The target was the cell wall galactomannoprotein of Ophiocordyceps sinensis.

Target sequence: MKLFAPIALCLASSVFAAPNIDPTDSFVMAEVMSSIQSAVDSFAATVSDIPNKGTNDLTTKGKALASTIKSGATRVQSSPSLPLDQALKLVPEFDKVQDRVTSVEKELFAQLPAIQAAEQCVPVRNMVEEILQSTMDCLEVALPKIPALGQPLATMKIAEVTKTLHNMKDDFAPGKC

Starting minibinder sequence: MSEKEERIEELIEEYVEAKRNGDEEGAERVKEELKEEAYRYGLNVEEAVKILLSHMPKSEEGSAIVVELILELLEEEQ

In silico complex, binder last:
């Protein structure tokens, strides 16, 4: 069982090094990641609940996710670059978001017949496009904050989430939905 | 790939396998061997970390293990 007293705060290299990097830099990206995780979870819950409640909240929650990502991008854009150790500490959290997004893509696609029956193909397609675009915009401002040594790993992780979101867009393309 | 990079990649694979199997003693021995190889090649910690990042495992589990190793090495430098 992991101690919640936080790996990032208790073990941050900035605690015991020479003059440290501003610890609020790590907080901004961690807070943005946490906000996105929460919004993904809220959206995922709506997708899982389609059999019980239909598609009533689906696009509202998806647009809220896109808005959360856009707000996060603004915060990230104004934040300073991260030292390598702080950037690396975000990898597990990014992987959790990626896994959740992959699961949501599969669940949403499984609900394609319900979405068609509710005549929601166009709203869902527009929702997915907003999520994809806001994500790409956020990653575009985030990548320059990563130190050069971490850029290859970051690029690989970005490609993974981007591919999943393009798959989600393709799932609801005209002619399929 | 140089013999240096090939050797370090072998040690990364051994480290990942030890951690996956819960063999903490084995993982620690491989970590020490990795430090010894870096020293023999004249690498400082930053150079060793660069090589580790260049040879990341493709799996999510493996890459997470190597990220943790890098963070440990960076902490121990001080």
């Amino acid at each position: 069982m992991k101690l919640f007293a936080p790996i990032a705060l208790c073990l941050a290299s900035s605690v015991f090094a020479a003059p440290n990097i501003d610890p609020t830099d790590s907080f901004v990206m961690a807070e943005v990641m946490s906000s996105i995780q929460s919004a993904v979870d809220s959206f995922a819950a709506t997708v899982s609940d389609i059999p019980n409640k239909g598609t009533n909240d689906l696009t509202t929650k998806g647009k809220a996710l896109a808005s959360t990502i856009k707000s996060g991008a603004t915060r990230v854009q104004s934040s300073p670059s991260l030292p390598l150790d702080q950037a690396l500490k975000l990898v597990p959290e990014f992987d959790k978001v990626q896994d959740r997004v992959t699961s949501v893509e599969k669940e949403l696609f499984a609900q394609l017949p319900a979405i068609q029956a509710a005549e929601q193909c166009v709203p869902v397609r527009n929702m997915v496009e907003e999520i994809l675009q806001s994500t790409m915009d956020c990653l575009e401002v985030a990548l320059p904050k990563i130190p050069a040594l971490g850029q290859p790993l970051a690029t690989m992780k970005i490609a993974e989430v981007t591919k999943t979101l393009h798959n989600m867009k393709d799932d609801f393309a005209p002619g399929k939905c | 790939m140089s013999e240096k990079e090939e050797r370090i990649e072998e040690l990364i694979e051994e480290y990942v396998e030890a951690k996956r199997n819960g063999d903490e003693e084995g993982a620690e021995r491989v970590k020490e061997e990795l430090k010894e190889e870096a020293y023999r090649y004249g690498l400082n910690v930053e150079e060793a970390v660069k090589i580790l990042l260049s040879h990341m495992p493709k799996s999510e589990e493996g890459s997470a293990i190597v990220v943790e190793l890098i963070l440990e090495l960076l902490e121990e430098e001080q």

Nothing was measured in the laboratory; all structures and changes in binding are a model's predictions.

The first candidate carried the mutation L71H in helix 4 of the binder, where Leu71 lay against the target's Asp85, Leu88 and Lys89. Computed binding went down. The model could not place this binder with confidence, but a polar imidazole was probably a poor substitute for leucine beside the target's Leu88. The starting design remained the template, meaning the best design so far, on which each new candidate was built.

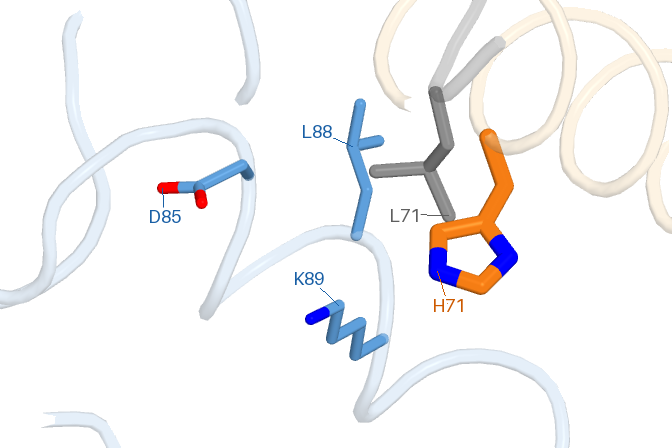
L71H beside target Asp85, Leu88 and Lys89, with the old side chain in gray, the new one in orange and target residues in blue. The close-ups each come from a single predicted structure, whose polar contacts are dashed; only those that persist from model to model count as bonds in the text.

K50A replaced a lysine in helix 3 that rested on the target's Leu149. Computed binding went up sharply, and this candidate became the template. Ala50 only grazed Leu149, but the binder shifted and gained contacts elsewhere: its Val49 met Leu149, its Lys58 formed a salt bridge with target Glu160, and its Glu60 reached target Pro92. Removing a long, charged side chain may have let the helix settle more comfortably against the hydrophobic leucine.

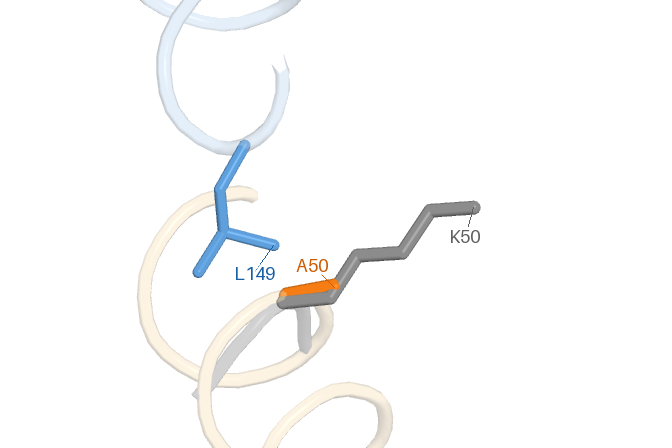
K50A near target Leu149, with the old binder laid onto the new pose.

The next mutation, K58S, changed the binder's loop lysine that paired with target Glu160. Computed binding rose, and the serine was carried forward. The salt bridge was gone, and Ser58 made only glancing contact with the target's Asp95 and Lys157. These contacts do not explain the gain, although an exposed ion pair often contributes little, and a lysine near the target's Lys157 may have met some repulsion.

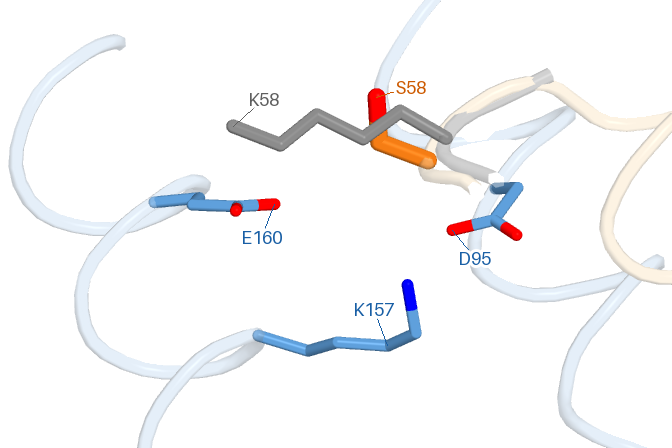
K58S with target Asp95, Lys157 and Glu160.

In helix 2, R40K exchanged one basic residue for another at a position with no lasting contact with the target. Computed binding stayed about level, and the template was kept. Lys40 also stood clear of the target, which probably accounts for the tolerance. Elsewhere, the binder's Glu46 lost its contact with target Leu149 at no evident cost.

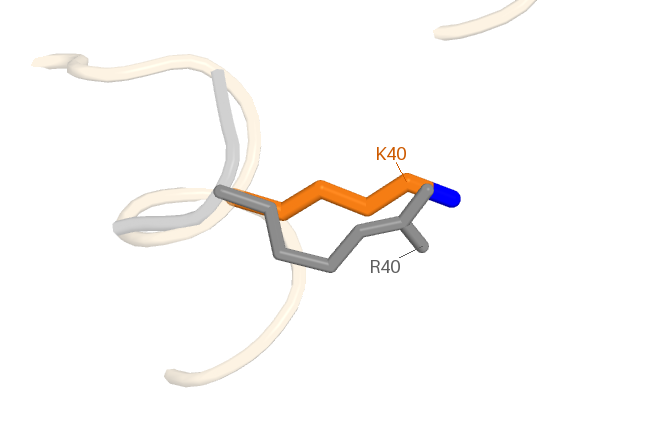
R40K, with no target residue near enough to be drawn.

A50E and E60Q were made together. The binder's Ala50 had brushed target Leu149, while its Glu60, in helix 4, lay against target Pro92 and Lys96. The pair lowered computed binding and was not retained. The binder took up a different pose, with Glu50 against target Leu149 and with Gln60 touching target Asp95 and hydrogen bonding to Asp99. A long, charged residue at position 50 may again have suited the leucine poorly, but the two mutations could not be judged separately.

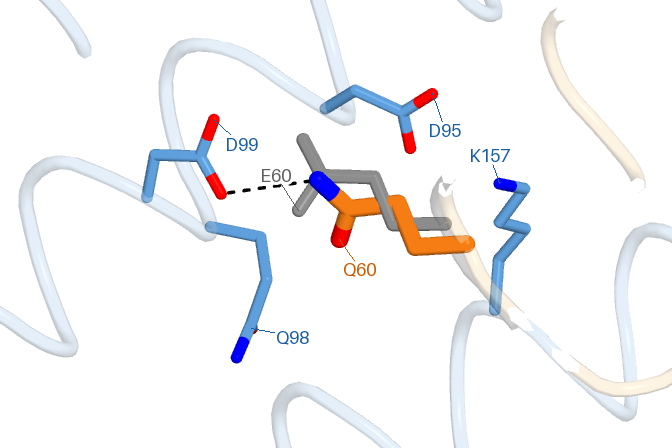
E60Q with target Asp95, Gln98, Asp99 and Lys157, the old binder superimposed on the new pose.

Another candidate combined E46Y and L53M, at two helix 3 positions that both contacted the target's Leu149. Computed binding fell steeply, so the template stood. No reliable pose emerged from which to read new contacts. A bulky ring at position 46 or a more flexible chain at position 53 could have disturbed the fit around the leucine, and either or both might have been responsible.

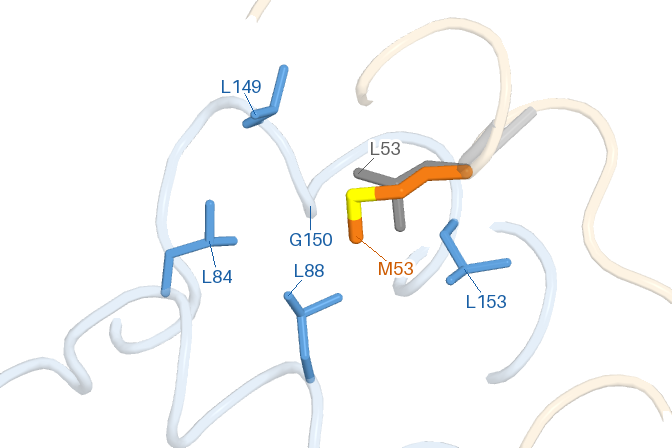
L53M laid onto the template's pose, among target Leu84, Leu88, Leu149, Gly150 and Leu153.

E46K and E60G replaced two binder glutamates, the first touching target Leu149 and the second target Pro92 and Lys96. The result was a large drop in computed binding, and neither mutation was kept. Lys46 found no stable partner, and Gly60 only skimmed the target's Lys157 and Glu160. As the binder moved, its Val49 left target Leu149, its Ala64 left target Pro92, and its Ser63 switched hydrogen bond partners from target Asp95 to Lys157. New contacts, from binder Ala50 to target Leu149 and binder Leu53 to target Leu84, apparently did not compensate. Both the charge reversal and a helix loosened by glycine were plausible causes.

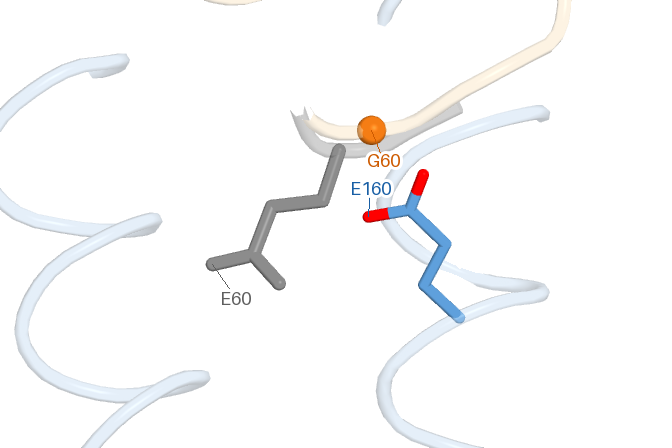
E60G and target Glu160, with the old binder overlaid on the new pose.

S59G and E60A altered neighbors where the binder's loop enters helix 4. Ser59 had lightly touched target Asp95, and Glu60 still lay on target Pro92 and Lys96. Computed binding went up, and both mutations entered the template. Gly59 made faint contact with the target's Asp95 and Asp99, while Ala60 sat against Asp95 and Lys96. Alanine favors a helix and brings no negative charge to these aspartates, which may explain the gain, though neither mutation was tried alone.

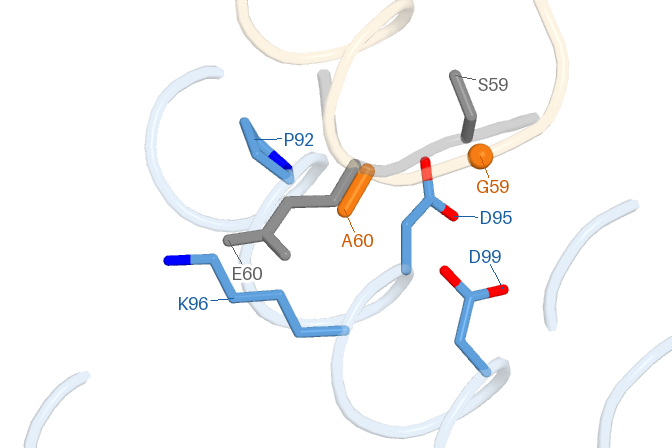
S59G and E60A facing target Pro92, Asp95, Lys96 and Asp99.

E72Q removed the charge from a helix 4 glutamate that had no persistent partner on the target. Computed binding was essentially unchanged, and the template kept Glu72. Although the pose shifted, Gln72 also stayed out of the interface, suggesting that this charge mattered little to recognition.

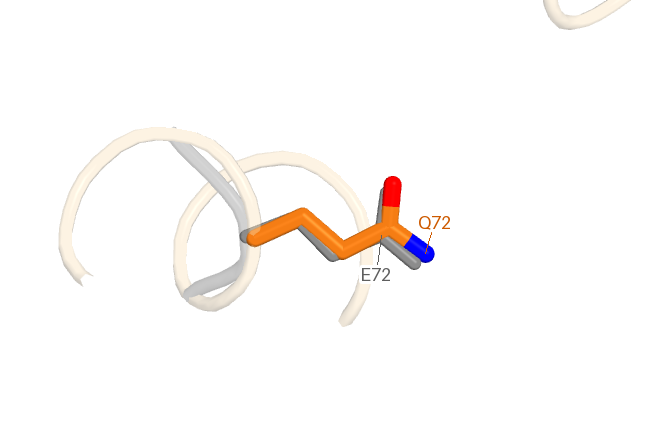
E72Q, with the old binder laid onto the new pose and no target residue within drawing range.

V67I and L74S came as a pair in helix 4. Val67 had nestled against the target's Leu88, Val91 and Pro92, whereas Leu74 just reached target Leu84 and Leu88. Computed binding went far down, and the candidate was set aside. Its position on the target was uncertain. Isoleucine's extra carbon may have crowded a site that fitted valine closely, or serine may have removed useful hydrophobic surface at position 74.

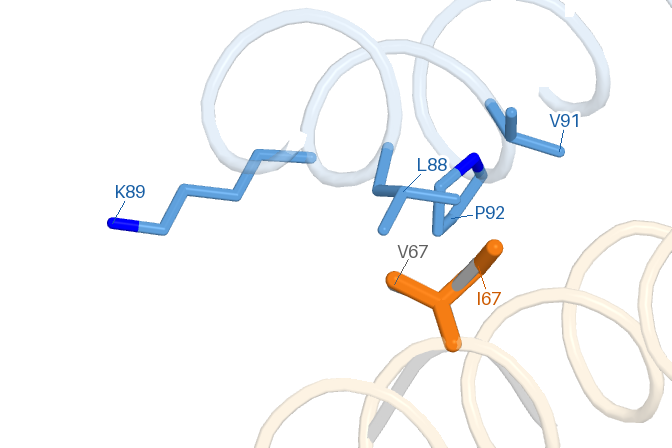
V67I placed in the template's pose beside target Leu88, Lys89, Val91 and Pro92.

V45L lengthened a helix 3 side chain that made no regular contact with the target. This left computed binding much as it was, and the template did not change. The binder moved, but Leu45 likewise remained off the interface, where there was presumably room for either aliphatic residue.

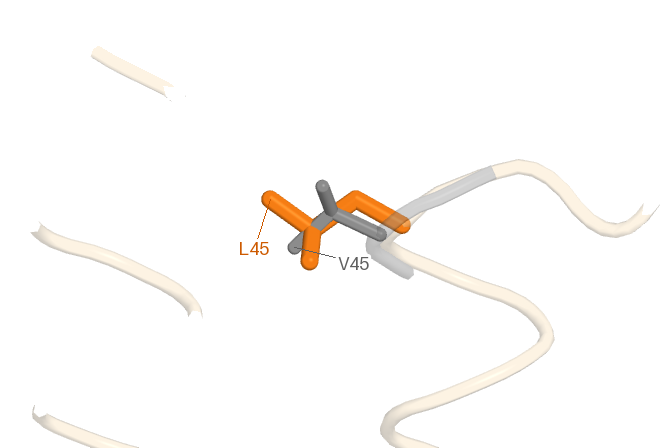
V45L, with no target residue close enough to appear.

The following candidate joined E46F, at a contact with target Leu149, to V67Q, at the contact with target Leu88, Val91 and Pro92. Computed binding dropped heavily, and both mutations were discarded. The model gave no dependable pose. Burying a polar amide against three nonpolar side chains would be costly, but the phenylalanine could also have contributed, since the earlier candidate with an aromatic residue at position 46 had fared similarly.

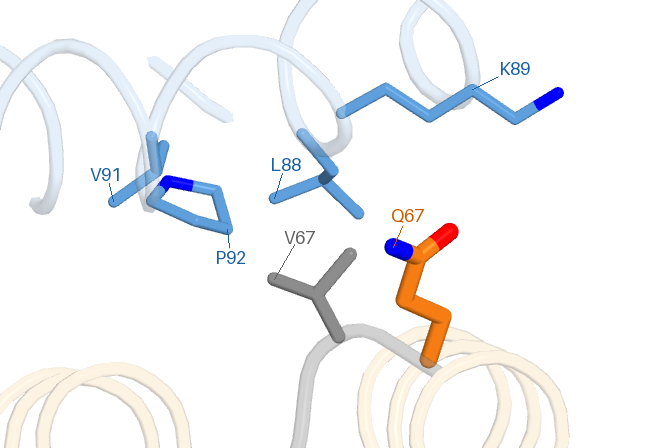
V67Q with target Leu88, Lys89, Val91 and Pro92.

L71S put a small hydroxyl-bearing residue in place of the binder leucine that spanned target Asp85, Leu88 and Lys89. Computed binding declined, so Leu71 stayed. The pose shifted, and Ser71 held no consistent contact with the target. Together with the histidine result, this suggested that the position needed both the reach and the nonpolar surface of leucine.

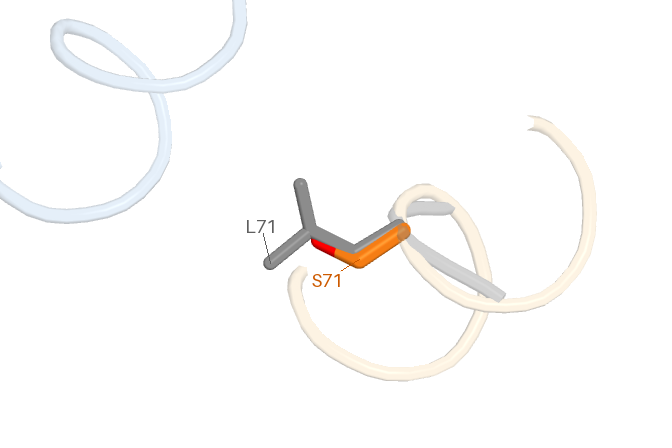
L71S, with the old binder superimposed on the new pose and no target residue near enough to show.

G59N added a side chain to the binder's loop glycine, which had been in marginal contact with target Asp95 and Asp99. Computed binding held roughly steady, and Gly59 remained in the template. Asn59 merely brushed Asp95. Glycine thus seemed dispensable here, which hinted, without proving it, that Ala60 had mattered more in the earlier double mutation.

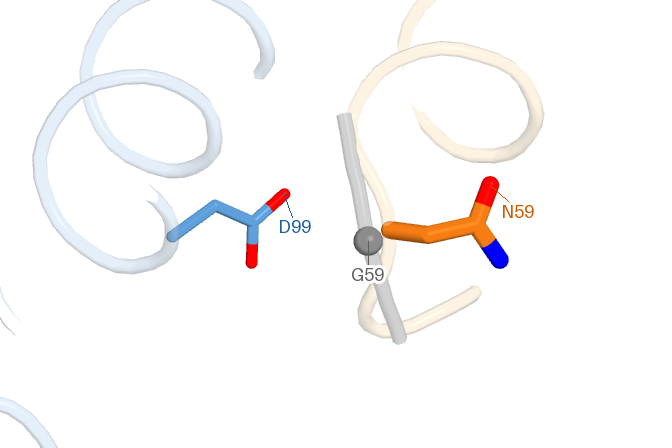
G59N near target Asp99.

L71F and L74V changed the shapes of two hydrophobic residues in helix 4. Leu71 had rested on target Asp85, Leu88 and Lys89, with Leu74 at the fringe of target Leu84 and Leu88. With these mutations computed binding went down, and the template was retained. In a shifted pose, Phe71 touched the same residues as the leucine had, while Val74 lost steady contact. The flat ring may have fitted less well, or shortening residue 74 may have carried the cost.

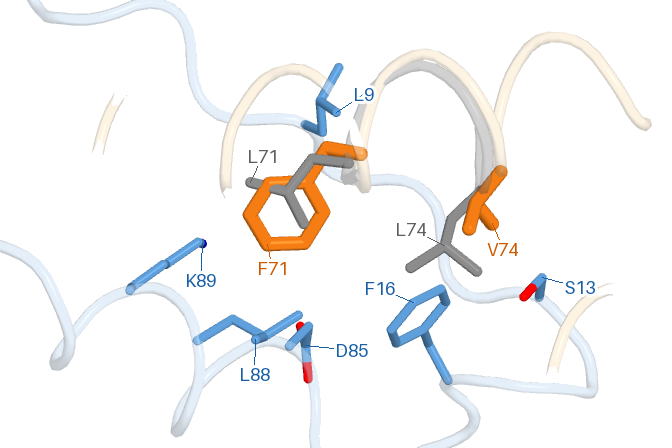
L71F and L74V with target Leu9, Ser13, Phe16, Asp85, Leu88 and Lys89, the old binder laid onto the new pose.

V67M and L71R replaced two binder residues that shared the target's Leu88, with Val67 also meeting target Val91 and Pro92, and Leu71 meeting Asp85 and Lys89. A steep fall in computed binding followed, and neither was adopted. The complex could not be modelled confidently. Arginine might in principle pair with Asp85, but it would also bring charge close to Leu88 and Lys89, and methionine may have been too long for the valine's site.

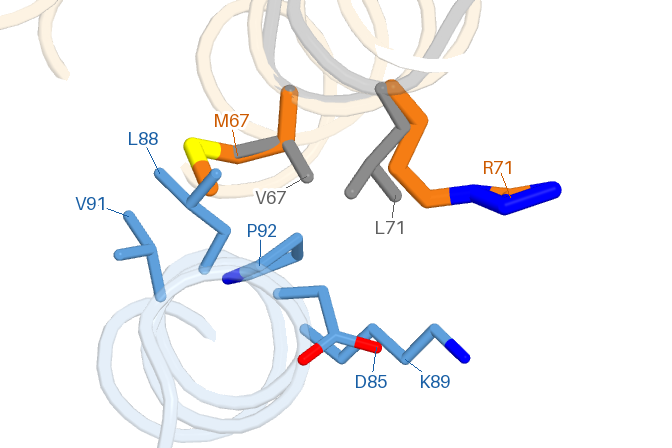
V67M and L71R laid onto the template's pose, with target Asp85, Leu88, Lys89, Val91 and Pro92.

V49A trimmed a helix 3 valine that leaned on the target's Leu149. Computed binding decreased, and the valine was kept. Ala49 scarcely reached the leucine, so lost hydrophobic packing was the likely reason. Alanine had been favored at the adjacent position 50, which suggested that neighbors facing the same target residue had different size requirements.

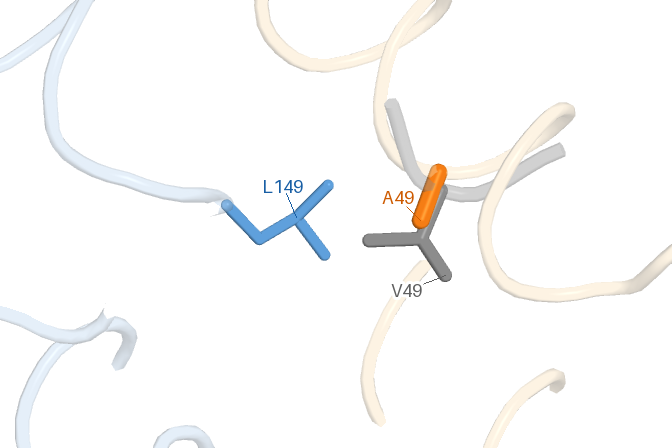
V49A beside target Leu149.

The best design overall carried K50A, K58S, S59G and E60A. Its computed binding was far above that of the starting design, and its interface was predicted with confidence.

Final sequence: MSEKEERIEELIEEYVEAKRNGDEEGAERVKEELKEEAYRYGLNVEEAVAILLSHMPSGAEGSAIVVELILELLEEEQ

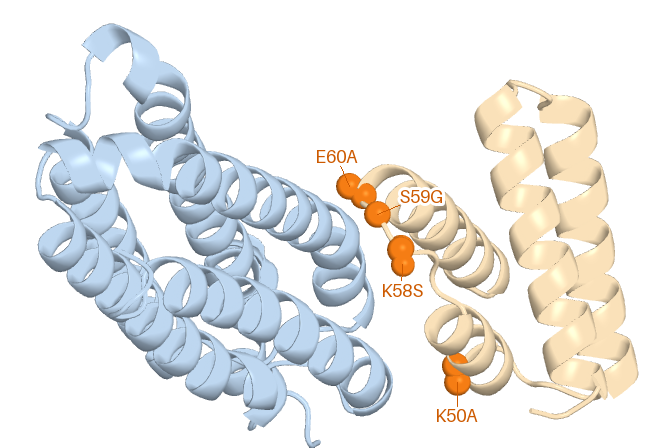
The whole final complex, with the target in pale blue, the binder in pale orange and side chains that differ from the start as orange spheres.

The predictions favored a binder that covered two hydrophobic patches on the target's helices with closely fitting aliphatic side chains. On the patch formed by target Leu88, Val91 and Pro92, helix 4 of the binder supplied Ala64, Val67 and Leu71. The evidence was clearest for leucine at position 71, where histidine and serine each lowered computed binding on their own. Valine appeared preferable at position 67, although every replacement there came with a second mutation.

At the other patch, the binder's Glu46, Val49 and Leu53 gathered around target Leu149, and its Met56 covered target Leu153. Here the model preferred the bulk of valine at position 49 and a small alanine at position 50. Near the target's Asp95, Lys96 and Asp99, it favored small, uncharged binder residues: serine at 58, alanine at 60, and the unchanged Ser63, hydrogen bonded to Asp95. Conservative mutations at binder positions 40, 45 and 72, away from the interface, made little difference.

By these predictions, the things to avoid in the binder were long, charged side chains at position 50, a shortened one at 49 and polar ones at 71. Less certainly, because they were tried only in pairs, the same applied to larger residues at 67, aromatic or basic residues at 46 and glycine at 60. A salt bridge to the target's Glu160 was not needed for computed binding to go up.